# A two-helix minibinder against an Altererythrobacter tetratricopeptide repeat protein

The starting design was a 66-residue minibinder that laid two helices against a tetratricopeptide repeat protein from Altererythrobacter. All structures and binding effects described here were computed; none were measured.

Target sequence, possibly one domain of the protein: MTVVSVPELRNKFSRAARLGPAFAALFLVFALSNSVGSLSKPPPDPRAMMMVQEGQLALSRGDTDGAIDAFEAALALDPGFDEAFVALADATRAQGLTGKSIDYYRRVLEGDPRHFGALAGEGQALAQKGALAKARRNLAVLQSLCGVNCPETVGLRMAINAGPSASLAAEDAGAAPLSN

Starting binder: RRRTRRGRRRELRRLIILILTIAYAIREAVKRRLEAEGVPEGTTYQITKTMQRATDAYVASLKAAA

Computed backbone of the complex, before any changes:
């Protein structure tokens, strides 16, 4: 706390804070330059990232069809974009199209068997269809990787514990448990 | 003014692309650092996911302000 009572040091930090957006931008550009050569996987196409963000915004407005169109456009720009596959899978699962959603999650898991969102989402879709043995296999992997209290783990465990009658009832009703 | 509505949208789009590109690189750098420090994979995931959600919220606010 003695640093706060030193006016010269505080003034220097205040000046940096007023210029912070410019210095933050320069630092971020420098960090990007240093990171490019060391990435283990090529970064996603930024246009595809923007399409996914637009799709997420459409979901927040209740426009699920518009969101799906945006996620599909992202995949047209970047066919290997795991985030777009997961977003599309989540949206189709919420619509009750569980078979379709499982296919999208599996495409992610083929390339990244440790993907927490895809493990949880596929598991939840499997539980909704009554394939509880397969959903429990996903839960075991997710618990070992993310932990017992990870939100993805908790969400999948809850879907499994709800059981086939809850999954069948939700599928029969055609209800989207999150988006509607 | 010399900027059209189409020109403003194009500049906003370029800004968003830049923000998303930079935010992705920062998240990957943070992920690698946390892994090097021995942070559990689940904790690392939640941190980078929170960073992603914050980036998305900021981009949404920029779109709303335009």
């Amino acid at each position: 706390m003695t640093v706060v009572s030193v006016p010269e040091l505080r003034n220097k930090f205040s000046r940096a804070a007023r210029l912070g957006p410019a210095f933050a931008a320069l630092f971020l550009v420098f960090a990007l330059s240093n990171s490019v050569g060391s990435l283990s996987k090529p970064p996603p196409d930024p246009r595809a990232m923007m399409m996914v963000q637009e799709g997420q915004l459409a979901l927040s407005r209740g426009d699920t069809d518009g969101a799906i169109d945006a996620f599909e456009a992202a995949l047209a720009l970047d066919p290997g974009f795991d985030e777009a596959f997961v977003a599309l899978a989540d949206a189709t699962r919420a619509q009750g199209l569980t078979g379709k959603s499982i296919d999208y999650y599996r495409r992610v898991l083929e390339g990244d068997p440790r993907h927490f969102g895809a493990l949880a989402g596929e598991g939840q879709a499997l539980a909704q269809k009554g394939a509880l043995a397969k959903a429990r296999r996903n839960l075991a992997v997710l618990q070992s990787l993310c932990g017992v209290n990870c939100p993805e783990t908790v969400g999948l465990r809850m879907a499994i514990n709800a059981g086939p009658s809850a999954s069948l009832a939700a599928e029969d009703a055609g209800a989207a448990p999150l988006s509607n | 003014r010399r900027r059209t509505r189409r020109g403003r949208r194009r500049e906003l789009r370029r800004l968003i692309i830049l923000i998303l590109t930079i935010a992705y690189a920062i998240r990957e750098a943070v992920k690698r650092r946390l892994e090097a420090e021995g942070v559990p994979e689940g904790t690392t995931y939640q941190i980078t996911k929170t960073m992603q959600r914050a980036t998305d919220a900021y981009v949404a606010s920029l779109k709303a302000a335009a």

On the binder's first helix, R13, I16, I17 and L20 gathered around target M50. I17 also reached target P46, L20 met target M49, and Y24 rested against target P43, P44 and M49.

The second helix made more polar contacts. Binder E41 formed a salt bridge with target R114 and leaned on target F116, while Y45 touched the same ring and hydrogen-bonded to target E152. Farther along, binder Q52 hydrogen-bonded to target E83, and binder D56, V59 and K63 surrounded target Q53.

Each candidate was compared with the parent sequence, meaning the best design up to that point. Residues belong to the binder unless marked as the target's.

## The first helix and its surroundings

For R32E, the prediction was essentially no change in binding. The arginine had no lasting partner on the target, and glutamate only grazed target S38. Tolerance of a charge reversal suggested that charge mattered little here. The parent sequence was kept.

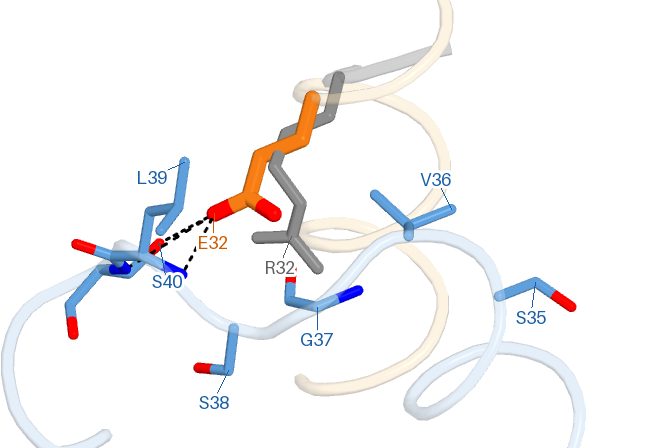
R32E near target S35, S38 and S40, with the old side chain in gray, the new one in orange and target residues in blue. In every panel, a dashed line is a polar contact in that particular model; a bond that most other predictions lack is treated as absent in the text.

The L20M+R32S candidate was predicted to bind about as well as the parent sequence and was not adopted. Methionine preserved leucine's contacts with target M49 and M50 and extended to target Q53, while S32 stayed out of the interface. Another sizeable nonpolar side chain could apparently serve at position 20.

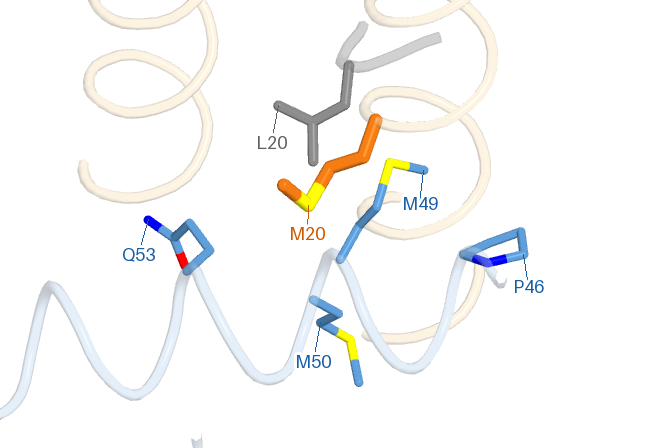
L20M beside target P46, M49, M50 and Q53.

Introducing L20A+A60G sharply decreased predicted affinity. L20 had lain against target M49 and M50, and A60 had brushed target Q53 and L57, but the candidate could not be placed reliably. Alanine removes most of leucine's nonpolar surface and glycine tends to loosen a helix, so either substitution could have been responsible.

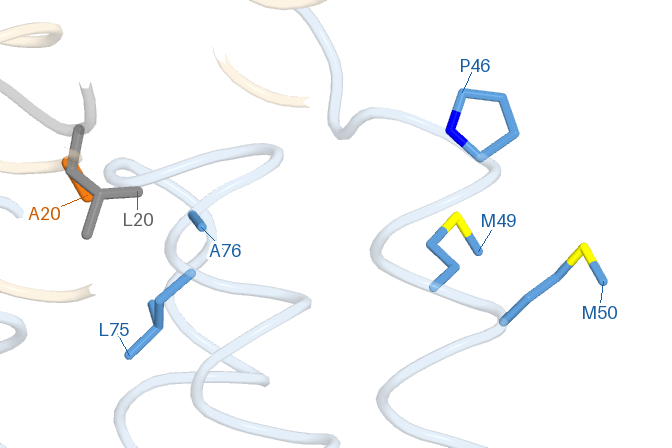
L20A with target P46, M49 and M50.

The computed verdict on L20P+I22M was much weaker binding. No dependable bound arrangement emerged. Proline lacks the backbone NH that a helix needs, and it probably distorted the segment facing target M49 and M50. I22 had no regular target contact, although an effect of its replacement could not be excluded.

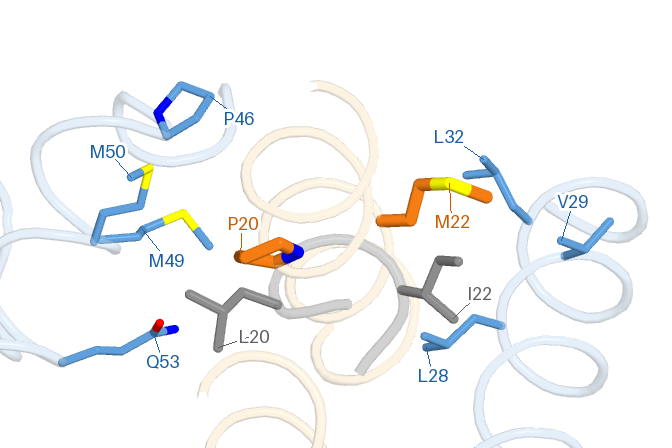
L20P+I22M with target L28, V29, L32, M49 and M50.

## Along the second helix

The Y45H+Q52S candidate was expected to bind far worse. Histidine retained tyrosine's contacts with target F116 and E152, including the hydrogen bond, whereas the short serine lost glutamine's hydrogen bond to target E83. That loss offered one explanation, but the smaller ring at position 45 might also have fitted less well.

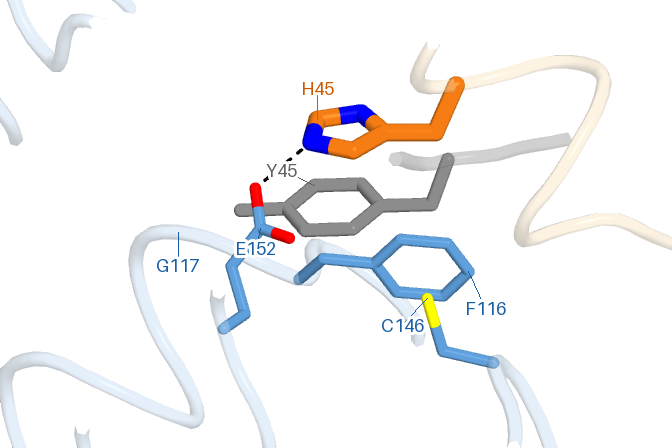
Y45H among target F116, G117, C146 and E152.

Introducing V59I increased the modelled affinity. Both side chains lay against target Q53, and isoleucine's extra carbon may have improved the fit. Isoleucine also suits a helix somewhat better than valine does. Elsewhere, binder K49 gained a salt bridge with target E152. This candidate became the parent sequence.

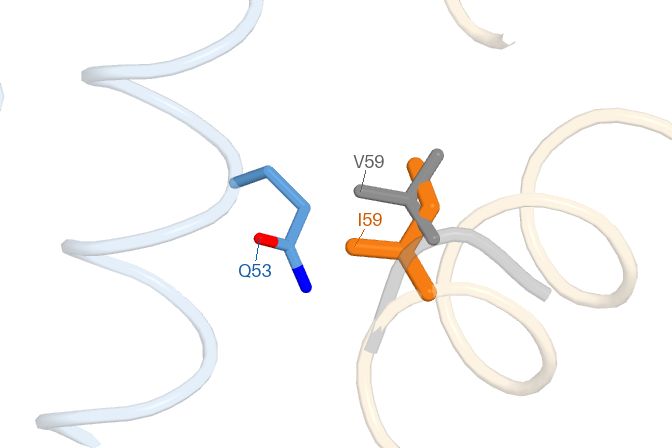
V59I next to target Q53.

For A64E, the calculation indicated little change in binding. Neither alanine nor glutamate engaged the target, and the substitution was set aside. The bridge from binder K49 to target E152 disappeared without evident cost, suggesting that it had not been the main benefit of V59I.

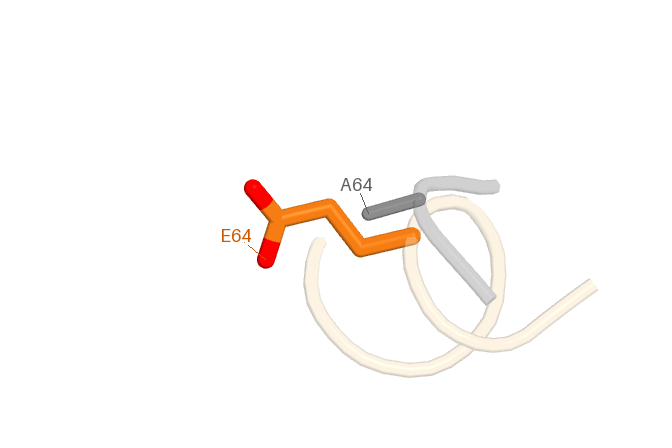
A64E, with no target residue near enough to be drawn.

## The first helix, from edge to center

The I26K+R32I candidate bound far worse in the prediction. In the parent sequence, I26 made no consistent target contact and R32 only skimmed target S35 and S38, so the contacts did not explain why the candidate lacked a reliable placement. Position 32 had accepted glutamate and serine, but isoleucine there, or a new charge at position 26, might have disturbed the binder's fold.

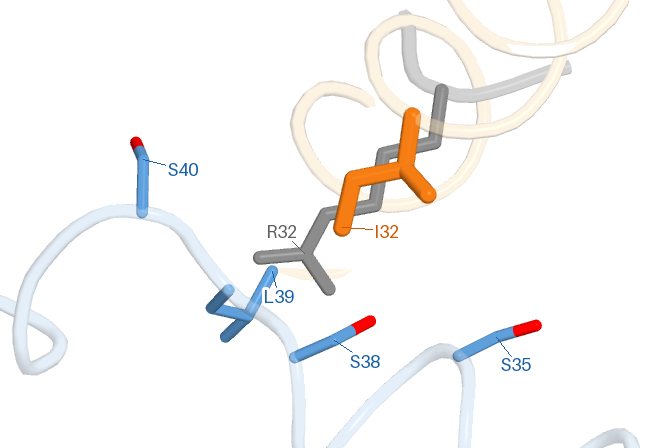
R32I near target S35, S38, L39 and S40.

Introducing I17L+L18A raised predicted affinity. Leucine at position 17 kept the contacts with target P46 and M50 and added target R47, while position 18 remained outside the interface. Moving the side-chain branch farther from the backbone may have improved packing, although alanine, a good helix former, could also have helped. Both substitutions entered the parent sequence.

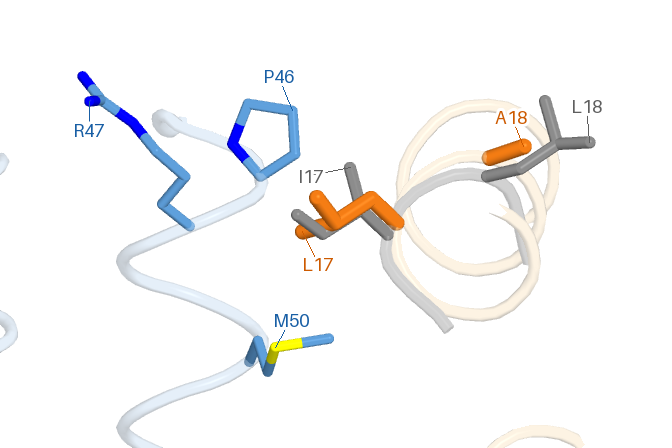
I17L+L18A with target P46, R47 and M50.

## Around target F116 and M50, and the binder's loop

The forecast for G42V+Y45A was a large loss of binding. G42 had made a backbone-to-backbone hydrogen bond with target L145, and Y45 had engaged target F116 and E152. The candidate yielded no trustworthy complex. Valine may have crowded a close backbone approach, while alanine removed both the aromatic ring and its hydroxyl.

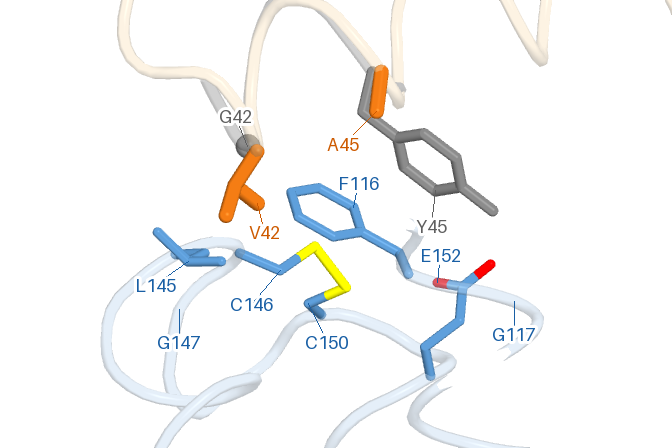
G42V+Y45A laid onto the earlier design's pose, with target F116, L145, C146 and E152.

The R13I candidate was computed to bind far more weakly. Arginine had rested against target M50, and with isoleucine the binding mode became uncertain. This single substitution showed that a nonpolar neighbor does not always call for a more hydrophobic residue. Arginine's long, flexible stem perhaps reached the methionine in a way that a short, branched chain could not.

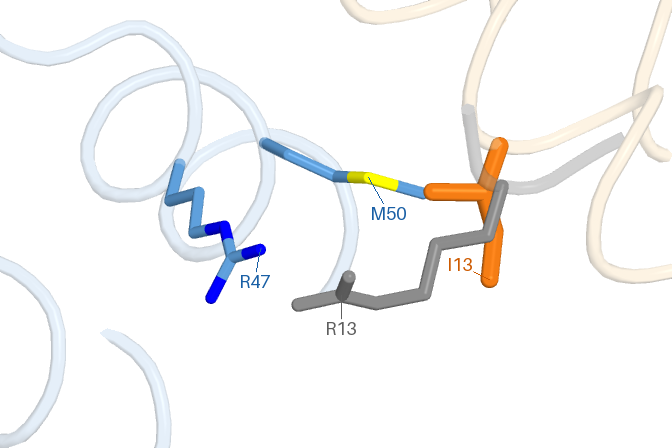
R13I beside target R47 and M50.

Introducing V39K left predicted affinity about the same. Neither residue at this loop position held on to the target, so the new charge was presumably accommodated by solvent. Binder I59 lost its contact with target Q53 without a clear penalty. The parent sequence stayed as it was.

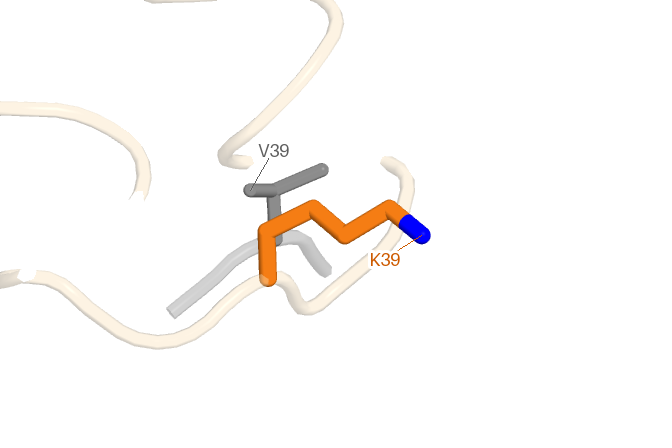
V39K, with no target residue close enough to show.

For Y45M+Q46E, the expectation was much poorer binding. The candidate had no well-defined position on the target. Methionine could not reproduce tyrosine's ring against target F116 or its hydrogen bond to target E152. Q46 had lightly touched target C146, C150, P151 and E152, so glutamate there might also have been repelled by that last, acidic residue.

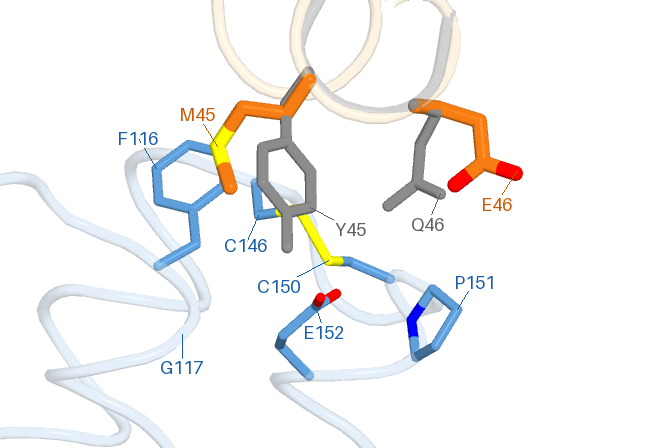
Y45M+Q46E superimposed on the earlier design's pose, with target F116, C146, P151 and E152.

The Y24L+E41F candidate was predicted to bind far less well. Y24 had covered target P43, P44 and M49, and E41 had paired with target R114; the new contacts could not be assigned with confidence. Aromatic rings stack well on prolines, and phenylalanine cannot form a salt bridge, so either helix might have lost an anchor.

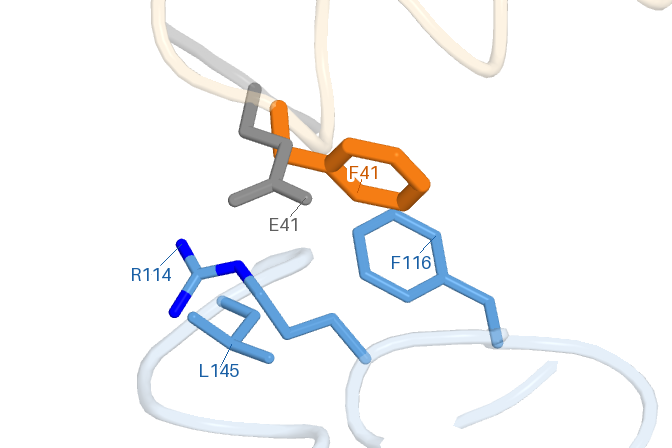
E41F placed on the earlier design's pose, with target R114, F116 and L145.

## The target helix bearing Q53 and L57

Introducing K63M+A64E increased the computed affinity. K63 had hydrogen-bonded to target Q53, whereas methionine lay across target M50, Q53, E54 and L57. E64 now touched target L57, and binder D56 gained a hydrogen bond to target Q53, though it also approached the like-charged target E83.

Because A64E alone had been neutral in an earlier parent sequence, methionine's broader packing was the likelier source of the gain, although the two might have cooperated. Both substitutions were carried forward.

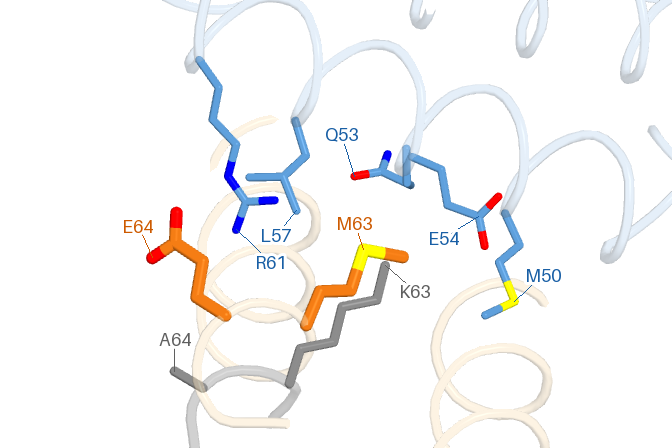
K63M+A64E with target M50, Q53, E54, L57 and R61.

The modelled result for L17M was no appreciable change in binding. Methionine met target P46, R47 and M50, as leucine had, suggesting that either could fill the site. Contacts from binder L20 to target M50 and from binder D56 to target Q53 loosened. Leucine was retained.

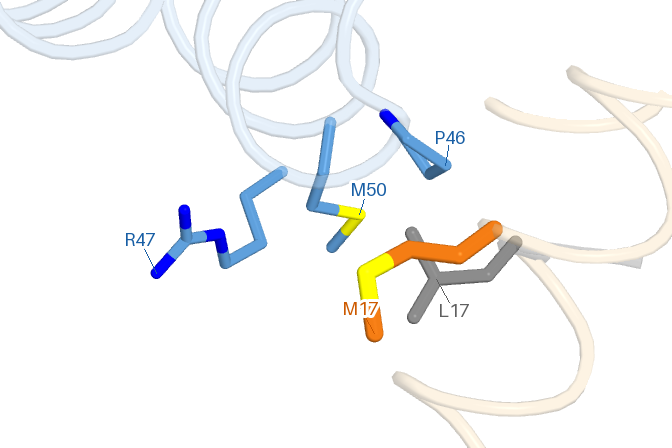
L17M beside target P46, R47 and M50.

The L20N+A29E candidate was expected to bind worse and was not kept. Leucine had contacted target M49, M50 and Q53. Asparagine still touched target M49 and hydrogen-bonded to target Q53, but both it and binder M63 lost contact with target M50. Position 29 stayed clear of the target, while binder E64 gained a salt bridge with target R61. The new polar bonds apparently failed to repay the lost nonpolar packing, though A29E was not tested separately.

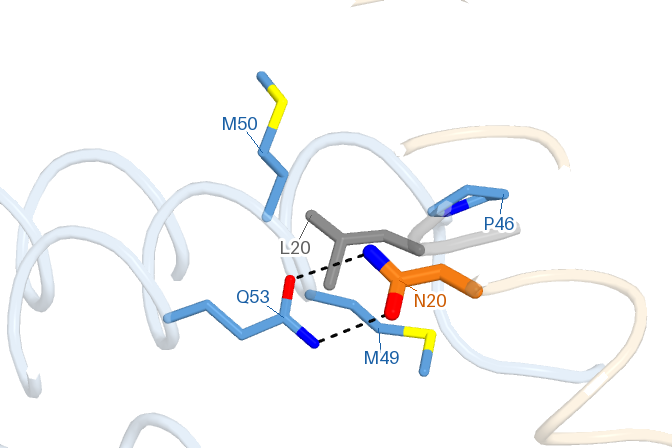
L20N among target P46, M49, M50 and Q53.

## The interface as a whole

The best design carried I17L+L18A+V59I+K63M+A64E. It was predicted to bind far better than the starting design, and its interface was modelled with confidence.

Final binder: RRRTRRGRRRELRRLILAILTIAYAIREAVKRRLEAEGVPEGTTYQITKTMQRATDAYIASLMEAA

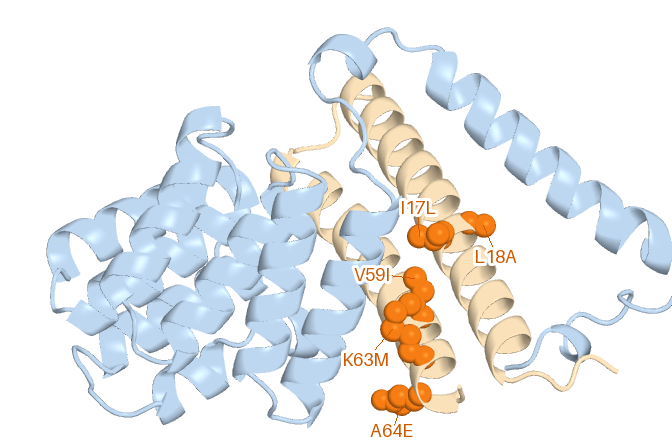
The final complex, with the target in pale blue, the binder in pale orange and side chains that differ from the start as orange spheres.

The predictions favored a binder that enclosed target M50 with substantial side chains from both helices: arginine at position 13, isoleucine at 16, leucine or methionine at 17 and 20, and methionine at 63. Beside target Q53, they preferred isoleucine to valine at position 59.

They also favored keeping binder Y24 against the target's prolines, E41 opposite target R114, G42 close to the target backbone, Y45 against target F116 and E152, and Q52 within reach of target E83. The evidence for these came from paired substitutions, so their individual importance remained uncertain. Positions 32, 39 and 64 tolerated changes in charge.

The predictions argued against isoleucine at position 13 and against candidates that put a small, polar or helix-breaking residue at 20, replaced either interface tyrosine, or combined I26K with R32I. Around target M50, preserving broad nonpolar contact appeared to matter more than adding polar bonds.